Nanobody mutations at a site on Thermoanaerobacterium NusG

An arginine on a helix, close to a pair of tyrosines, distinguished the binding site on the target, the transcription termination factor NusG from Thermoanaerobacterium (possibly a single domain of it). All structures and outcomes here were a prediction model's estimates, not measurements.

Target sequence: MEKWYAVQTFTNQEEKVREKLIKLGIINVAIPTTTEIITKNGKEKIKTIKKYPNYVFFKAEMTAQNWHKIKNIQEVMWFTNVDAIPAPLTNEEVLRLQLEENLKRT

Starting nanobody: QVQLVESGGGLVQSGDSLRLSCTASGRSISNYFVGWYRQAPGKRRELVADITPNGNANYADSVKGRFTISRDNTKDTVYLQMNSLKPEDTAVYYCNALDVFRSQSYWGKGTQVTVSS

A model of the two together, with the target as the first chain:
């Protein structure tokens, strides 16, 4: 059964991590976005920005083998005090982060 | 274990400001996502603002430009500065802290904010 997980990335590497996750067969990847109104040259523009910079969320059936491959992605920051497979996000946490909604928008 | 305590709520008039605080004890929340939620009578609990461990803030459309979320990790405290308050901001405000790597989240008990016209 697939569950949602998070990884932390280096700055501006979220899309590269998405690409590498897809290459591993993980197709449901969220990089949540929102909109911001900015003024450029005297005009208001709508800009799409990342809600959670440095974080990529993905839905996978997590195994020790998959985790090993994911944590070894060059652009993934992994804090080495835990060797175990990370816990999946709960349904409440998925809703809080709007992860399913962000998949539908893309 | 983490315990969250909200404070700073109260009764104010439309146009006033309040600052809510969410202070953690038991464990540092410096690497937690922290969110402020609110629930008005008869309504669903809704996200007002959240802030990542790195300090990146996001806001509901209804509060953009009026509310500011911030964190002070030396005090294990997250703030919600609420400016230009409106009667429709009246709600119980709850703090939530989420560690996305351990899938652990904690809720505070809430603080009442009432904005009179």
């Amino acid at each position: 059964m697939e569950k949602w997980y998070a990884v932390q990335t280096f700055t501006n590497q979220e899309e590269k991590v998405r690409e590498k996750l897809i290459k591993l067969g993980i197709i449901n990847v969220a990089i949540p976005t929102t909109t911001e109104i900015i003024t450029k040259n005297g005009k208001e523009k709508i800009k799409t920005i990342k809600k959670y910079p440095n974080y990529v969320f993905f839905k996978a059936e997590m195994t020790a083998q998959n985790w090993h491959k994911i944590k070894n992605i060059q652009e993934v920051m992994w804090f080495t005090n835990v060797d175990a497979i990370p816990a999946p996000l709960t349904n409440e946490e998925v809703l809080r982060l709007q992860l399913e909604e962000n998949l539908k928008r893309t | 274990q983490v315990q969250l305590v909200e404070s700073g709520g109260g009764l104010v008039q439309s146009g006033d400001s309040l600052r809510l605080s969410c202070t953690a004890s038991g464990r540092s929340i410096s690497n937690y996502f922290v969110g402020w939620y609110r629930q008005a009578p008869g309504k669903r609990r809704e996200l007002v603002a959240d802030i990542t461990p790195n300090g990146n803030a996001n806001y509901a459309d209804s509060v953009k430009g009026r509310f500011t979320i911030s964190r002070d990790n030396t005090k294990d405290t997250v703030y919600l500065q609420m400016n230009s308050l409106k009667p429709e901001d009246t709600a119980v405000y709850y703090c939530n802290a989420l560690d996305v790597f351990r899938s652990q989240s904690y809720w505070g008990k809430g603080t009442q904010v009432t904005v009179s016209s």

Residues were numbered sequentially along each chain, not by an antibody scheme. The target offered a helical face (E93, R96, L97), a patch of strands (A6, V7, Q8, Y55, F57) and loops around K51 to N54 and A87 to T90. Every mutant was made from, and compared with, the best design so far, termed the reference.

(1) The first mutant combined V to A at position 100 with F to Y at position 101, both in CDR3. V100 had rested on target A6 and L89, and F101 on A6, V7, Q8 and Y55. It was inferior by the score and could not be placed reliably. Lost nonpolar bulk or a poorly accommodated hydroxyl could have been responsible.

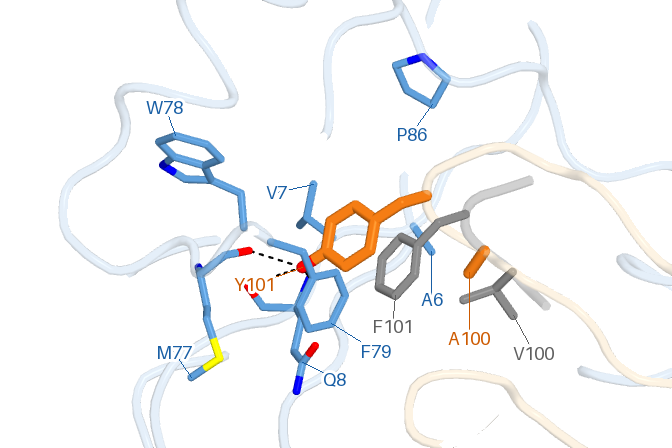
V to A at position 100 and F to Y at position 101 near target A6, V7 and Q8, with old side chains gray, new ones orange and target residues blue. Here and below, any dashes link polar atoms that lie close in one sampled model; a bond that most other predictions lack is treated as absent in the text.

(2) F to V at position 33 (CDR1) accompanied D to E at position 50 (CDR2). F33 had contacted target Y52, Y55 and L97, while D50 hydrogen-bonded to Y52 and formed a salt bridge with R96. The modelled interaction got weaker, leaving the binding geometry uncertain. Valine may have underfilled the ring's space, or the longer glutamate may have misplaced the charge.

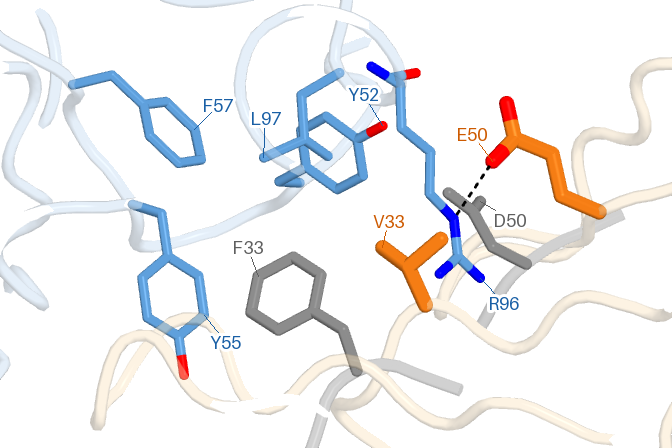
F to V at position 33 and D to E at position 50, with target Y52, Y55 and R96.

(3) N to S at position 54 (CDR2) was paired with S to P at position 103 (CDR3). Binder N54 had hydrogen-bonded to target N54; S103 had touched A87 and hydrogen-bonded to E93 and the P88 backbone. This was a poorer predicted binder, with no dependable placement. Proline lacks both a hydroxyl and a backbone NH, so it could not have donated serine's bonds, though position 54 may also have mattered.

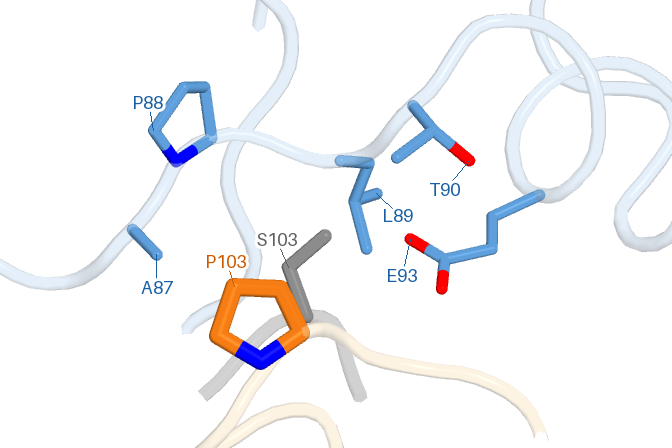
S to P at position 103, laid onto the earlier design's pose, with target A87, P88 and E93.

(4) F to L at position 33 was combined with S to P at position 103, replacing the ring against target Y52, Y55 and L97 and the serine bonded to P88 and E93. By the score, the mutant was inferior, and its orientation was unresolved. The recurrence of proline cast suspicion on position 103 without isolating it.

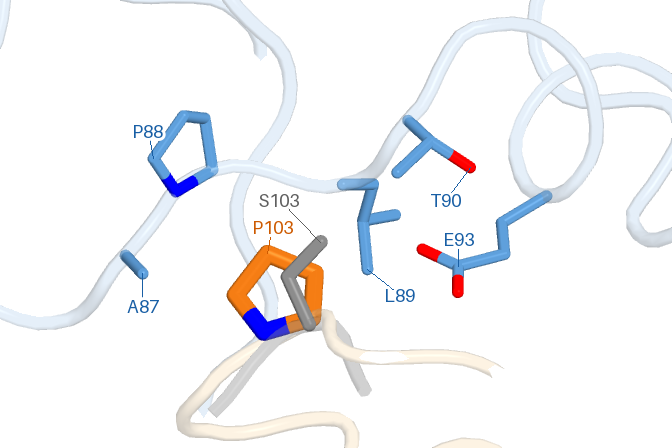
S to P at position 103 beside target P88, L89 and E93.

(5) CDR3 received L to V at position 98 and S to F at position 105. L98 had lain against target E93 and R96, whereas S105 only grazed E93. Predicted binding weakened, and no trustworthy complex emerged. Valine may have fallen short of the helix, or phenylalanine may have crowded it.

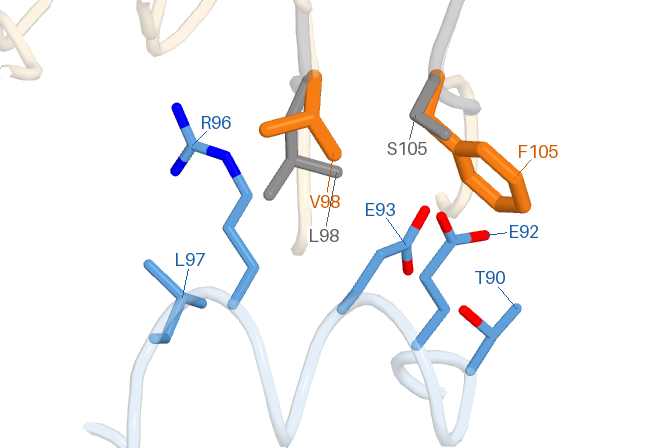
L to V at position 98 and S to F at position 105, laid onto the earlier design's pose, with target E93 and R96.

(6) V to G at position 100 removed the side chain that met target A6 and L89. The result was a poorer predicted binder whose position remained uncertain. As a lone mutation, it suggested that this site needed nonpolar bulk, a less flexible backbone than glycine's, or both.

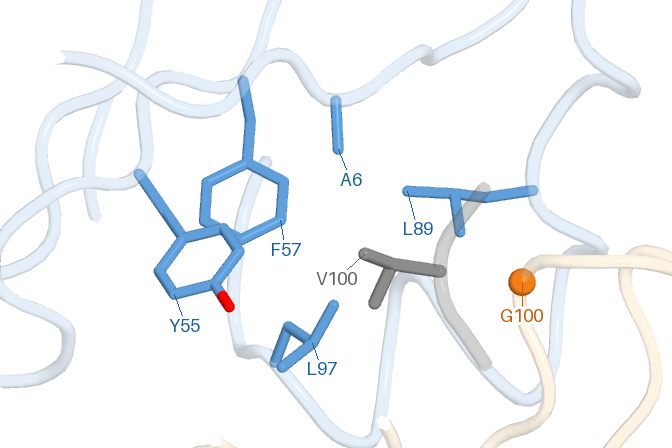
V to G at position 100, laid onto the earlier design's pose, with target A6 and L89.

(7) N to Y at position 56 altered a CDR2 residue that leaned on target P53. The mutant was superior by the score and became the reference. Y56 kept the same partner, and its aromatic face probably covered the proline ring better than a small amide had.

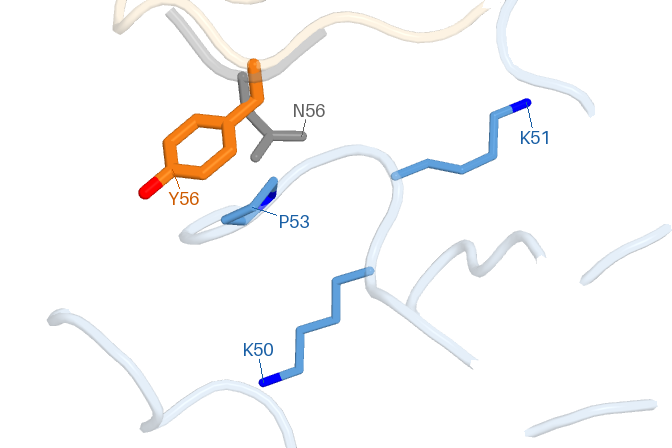
N to Y at position 56 with target K50, K51 and P53.

(8) F to Y at position 33 came with S to D at position 103. F33 had met target Y52, Y55 and L97, and S103 had bonded to P88 and E93. The modelled interaction got much weaker, with no reliable arrangement. Aspartate would have brought a negative charge beside E93, a plausible cause, although the added hydroxyl at position 33 could not be excluded.

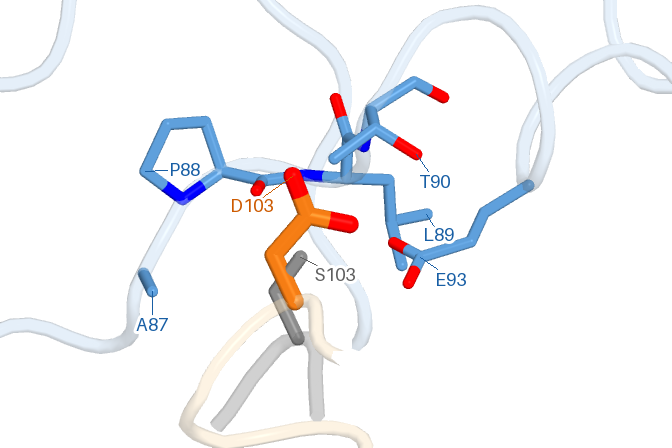
S to D at position 103, laid onto the earlier design's pose, with target P88 and E93.

(9) F to L at position 33 was joined by G to D at position 35. The phenylalanine had contacted target Y52, Y55 and L97, while the glycine barely reached R96. This was a far poorer predicted binder, and it could not be docked with confidence. Although aspartate can pair with arginine, there may have been no room for it here.

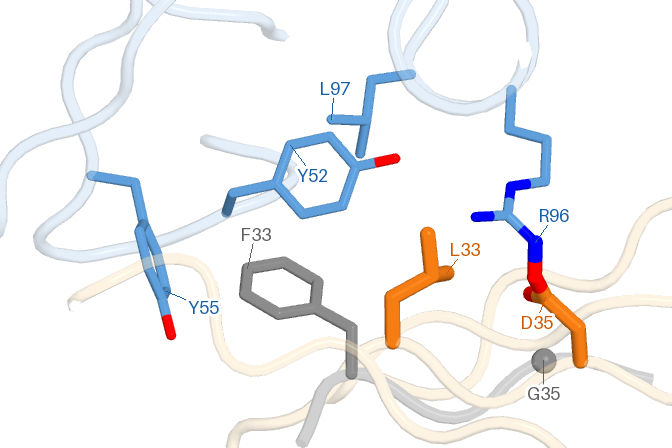
F to L at position 33 and G to D at position 35, with target Y52, Y55 and R96.

(10) N to M at position 31 (CDR1) accompanied F to L at position 101. N31 had no steady contact; F101 lay on target A6, V7, Q8 and Y55 and, in this reference, shared a backbone hydrogen bond with A87. The modelled interaction got stronger, and both mutations were carried forward. L101 kept the nonpolar contacts without the A87 bond, and M31 brushed Q8 and Y55. Target L89 now met binder S103 instead of V100. Leucine may have fitted the strands better, or methionine extended the interface.

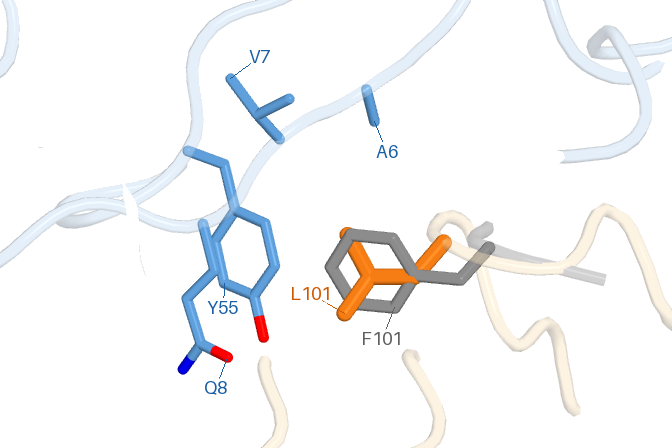
F to L at position 101 with target A6, V7, Q8 and Y55.

(11) F to L at position 33, this time alone, replaced the ring contacting target Y52, Y55 and L97. It proved inferior by the score. L33 touched Y52 and R96 but reached neither Y55 nor L97. Binder Y37 gained a hydrogen bond to R96 and Y56 a contact with K51, while L98 left R96. Uncovering Y55 and L97 probably outweighed the gains.

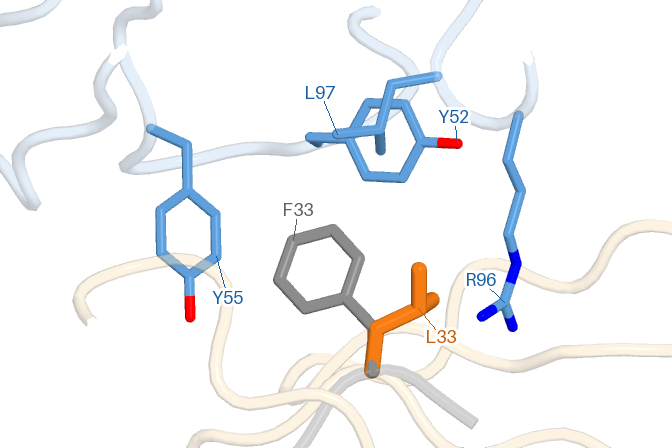
F to L at position 33 with target Y52, Y55, R96 and L97.

(12) N to S at position 54 was paired with V to P at position 100. Binder N54 had bonded to target N54, and V100 by now rested on A6, Y55 and F57. Predicted binding became much weaker, and the placement was unreliable. The lost amide or a poor fit of proline in these surroundings could have explained it.

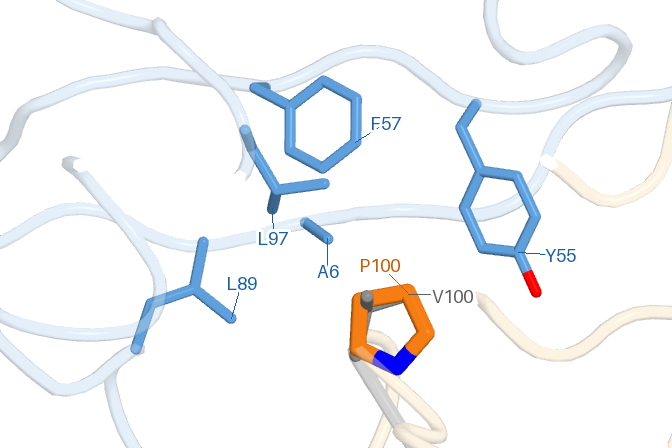
V to P at position 100 with target A6, Y55 and F57.

(13) CDR2 received N to S at position 54 and N to I at position 58. The first asparagine had bonded to target N54; the second had touched K51 and hydrogen-bonded to its backbone. A poorer predicted binder resulted. S54 lay against P53, I58 only skimmed Y52, and binder Y56 moved from P53 to T34 and K51. The loss of the amides' hydrogen bonds to this loop was the likely cost.

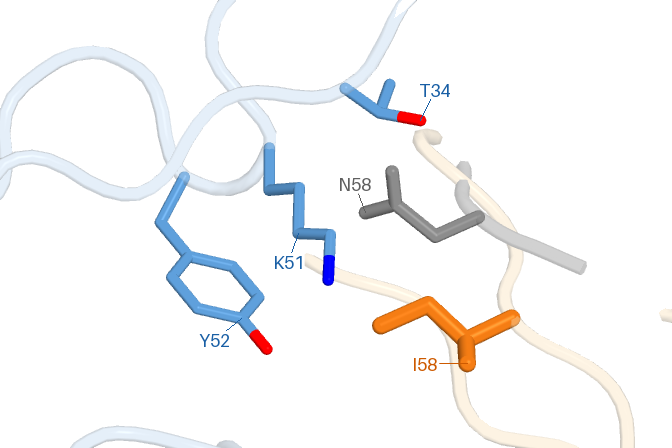
N to I at position 58 with target T34, K51 and Y52.

(14) F to L at position 33 was combined with V to P at position 100. F33 had covered target Y52, Y55 and L97, and V100 had met A6, Y55 and F57. The mutant was far superior by the score and became the reference. L33 lay against R96, P100 contacted Y55, F57 and L97, and M31 settled on Q8 and Y55, with a backbone hydrogen bond to the latter. In CDR2, P53 left target Y55, Y56 left target P53, and the bond between the two N54 residues disappeared. Proline apparently covered the surface that leucine alone had exposed in mutant 11. Conversely, the smaller leucine may have made room for proline that F33 had denied in mutant 12.

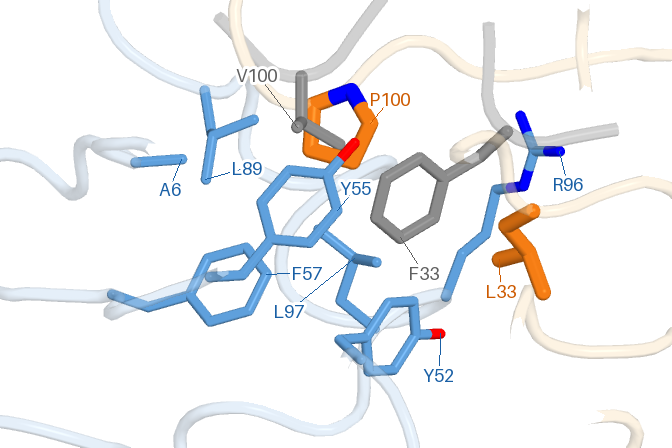
F to L at position 33 and V to P at position 100, with target Y55, F57, R96 and L97.

(15) S to T at position 28 changed a CDR1 residue with no lasting target contact. The modelled interaction was essentially unchanged, and the reference was retained. T28 also stayed clear of the target, so its extra methyl group presumably had little to act on.

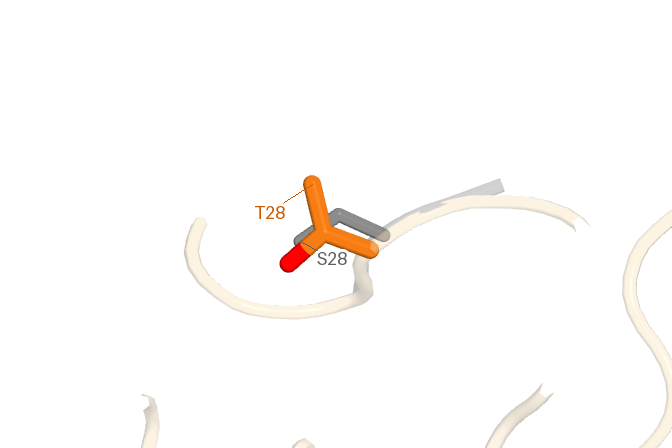
S to T at position 28, with no target residue close enough to be drawn.

(16) P to Y at position 100 came with S to Y at position 103. P100 had nestled against target Y55, F57 and L97, while S103 touched L89 and bonded to P88 and E93. The mutant was a much poorer predicted binder and had no credible placement. Either large ring may have overfilled a space suited to a compact residue.

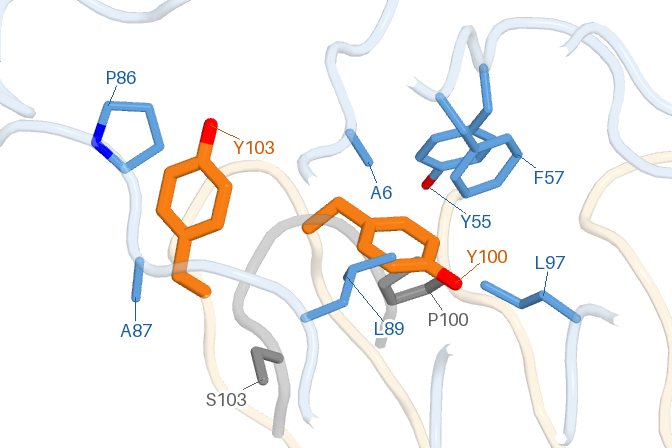
P to Y at position 100 and S to Y at position 103, with target Y55, F57, L89 and L97.

(17) M to I at position 31 accompanied Y to T at position 56. M31 had contacted target Q8 and Y55, and Y56 now lay on T34 and K51. The modelled interaction got weaker. I31 kept the contact and backbone bond with Y55 but lost Q8, and T56 kept only K51, although binder L101 gained F79. Both shorter, branched side chains seemed to cover less of the target.

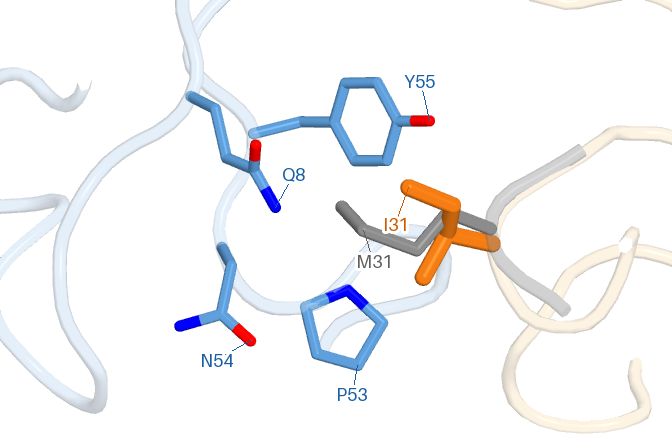
M to I at position 31 with target Q8 and Y55.

(18) S to V at position 103 removed the hydroxyl from a residue that touched target L89 and hydrogen-bonded to E93 and the P88 backbone. It was far inferior by the score, and its binding mode could not be established. Valine is only modestly larger but has no side-chain donor, so this lone mutation pointed to a need for serine's hydrogen bonding, small size, or both.

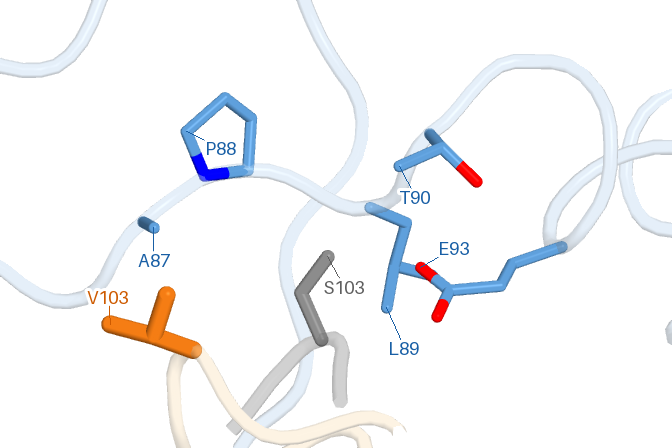
S to V at position 103 with target P88, L89 and E93.

The best design overall was mutant 14, which carried M31, L33, Y56, P100 and L101. It was a far better predicted binder than the starting nanobody, with a confidently modelled interface.

Final nanobody: QVQLVESGGGLVQSGDSLRLSCTASGRSISMYLVGWYRQAPGKRRELVADITPNGYANYADSVKGRFTISRDNTKDTVYLQMNSLKPEDTAVYYCNALDPLRSQSYWGKGTQVTVSS

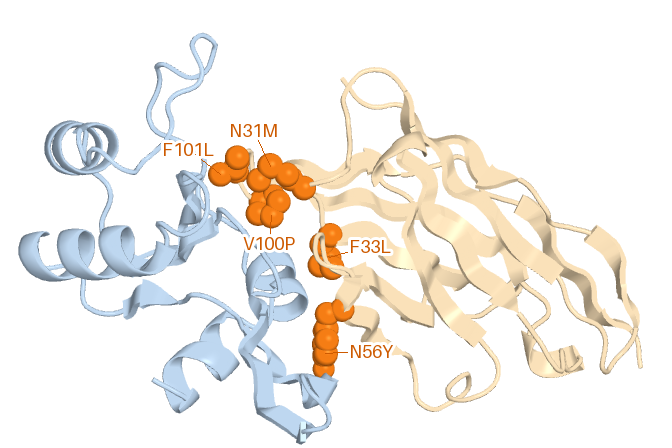
The whole final complex, with the target pale blue, the binder pale orange and side chains that differ from the start as orange spheres.

The predictions favored compact nonpolar side chains over the target's strands and adjoining helix: P100 on Y55, F57 and L97, L101 on A6 to Q8 and Y55, and L98 on E93, R96 and L97. Leucine at position 33 was favored only together with P100. Target R96 was met by L33 and by hydrogen bonds from binder Y37 and N96. At the margins, the preferred design had a long M31 reaching Q8 and Y55 and an aromatic Y56 on T34 and K51, while binder T52 and N54 hydrogen-bonded to the target backbone around K50 and K51.

Position 103 called for a small hydrogen-bond donor facing P88 and E93, since every mutant lacking that serine fared worse. The predictions also argued against glycine at position 100 and, less firmly because these came in pairs, against tyrosine at 100, aspartate at 35 and removal of the CDR2 amides at 54 and 58.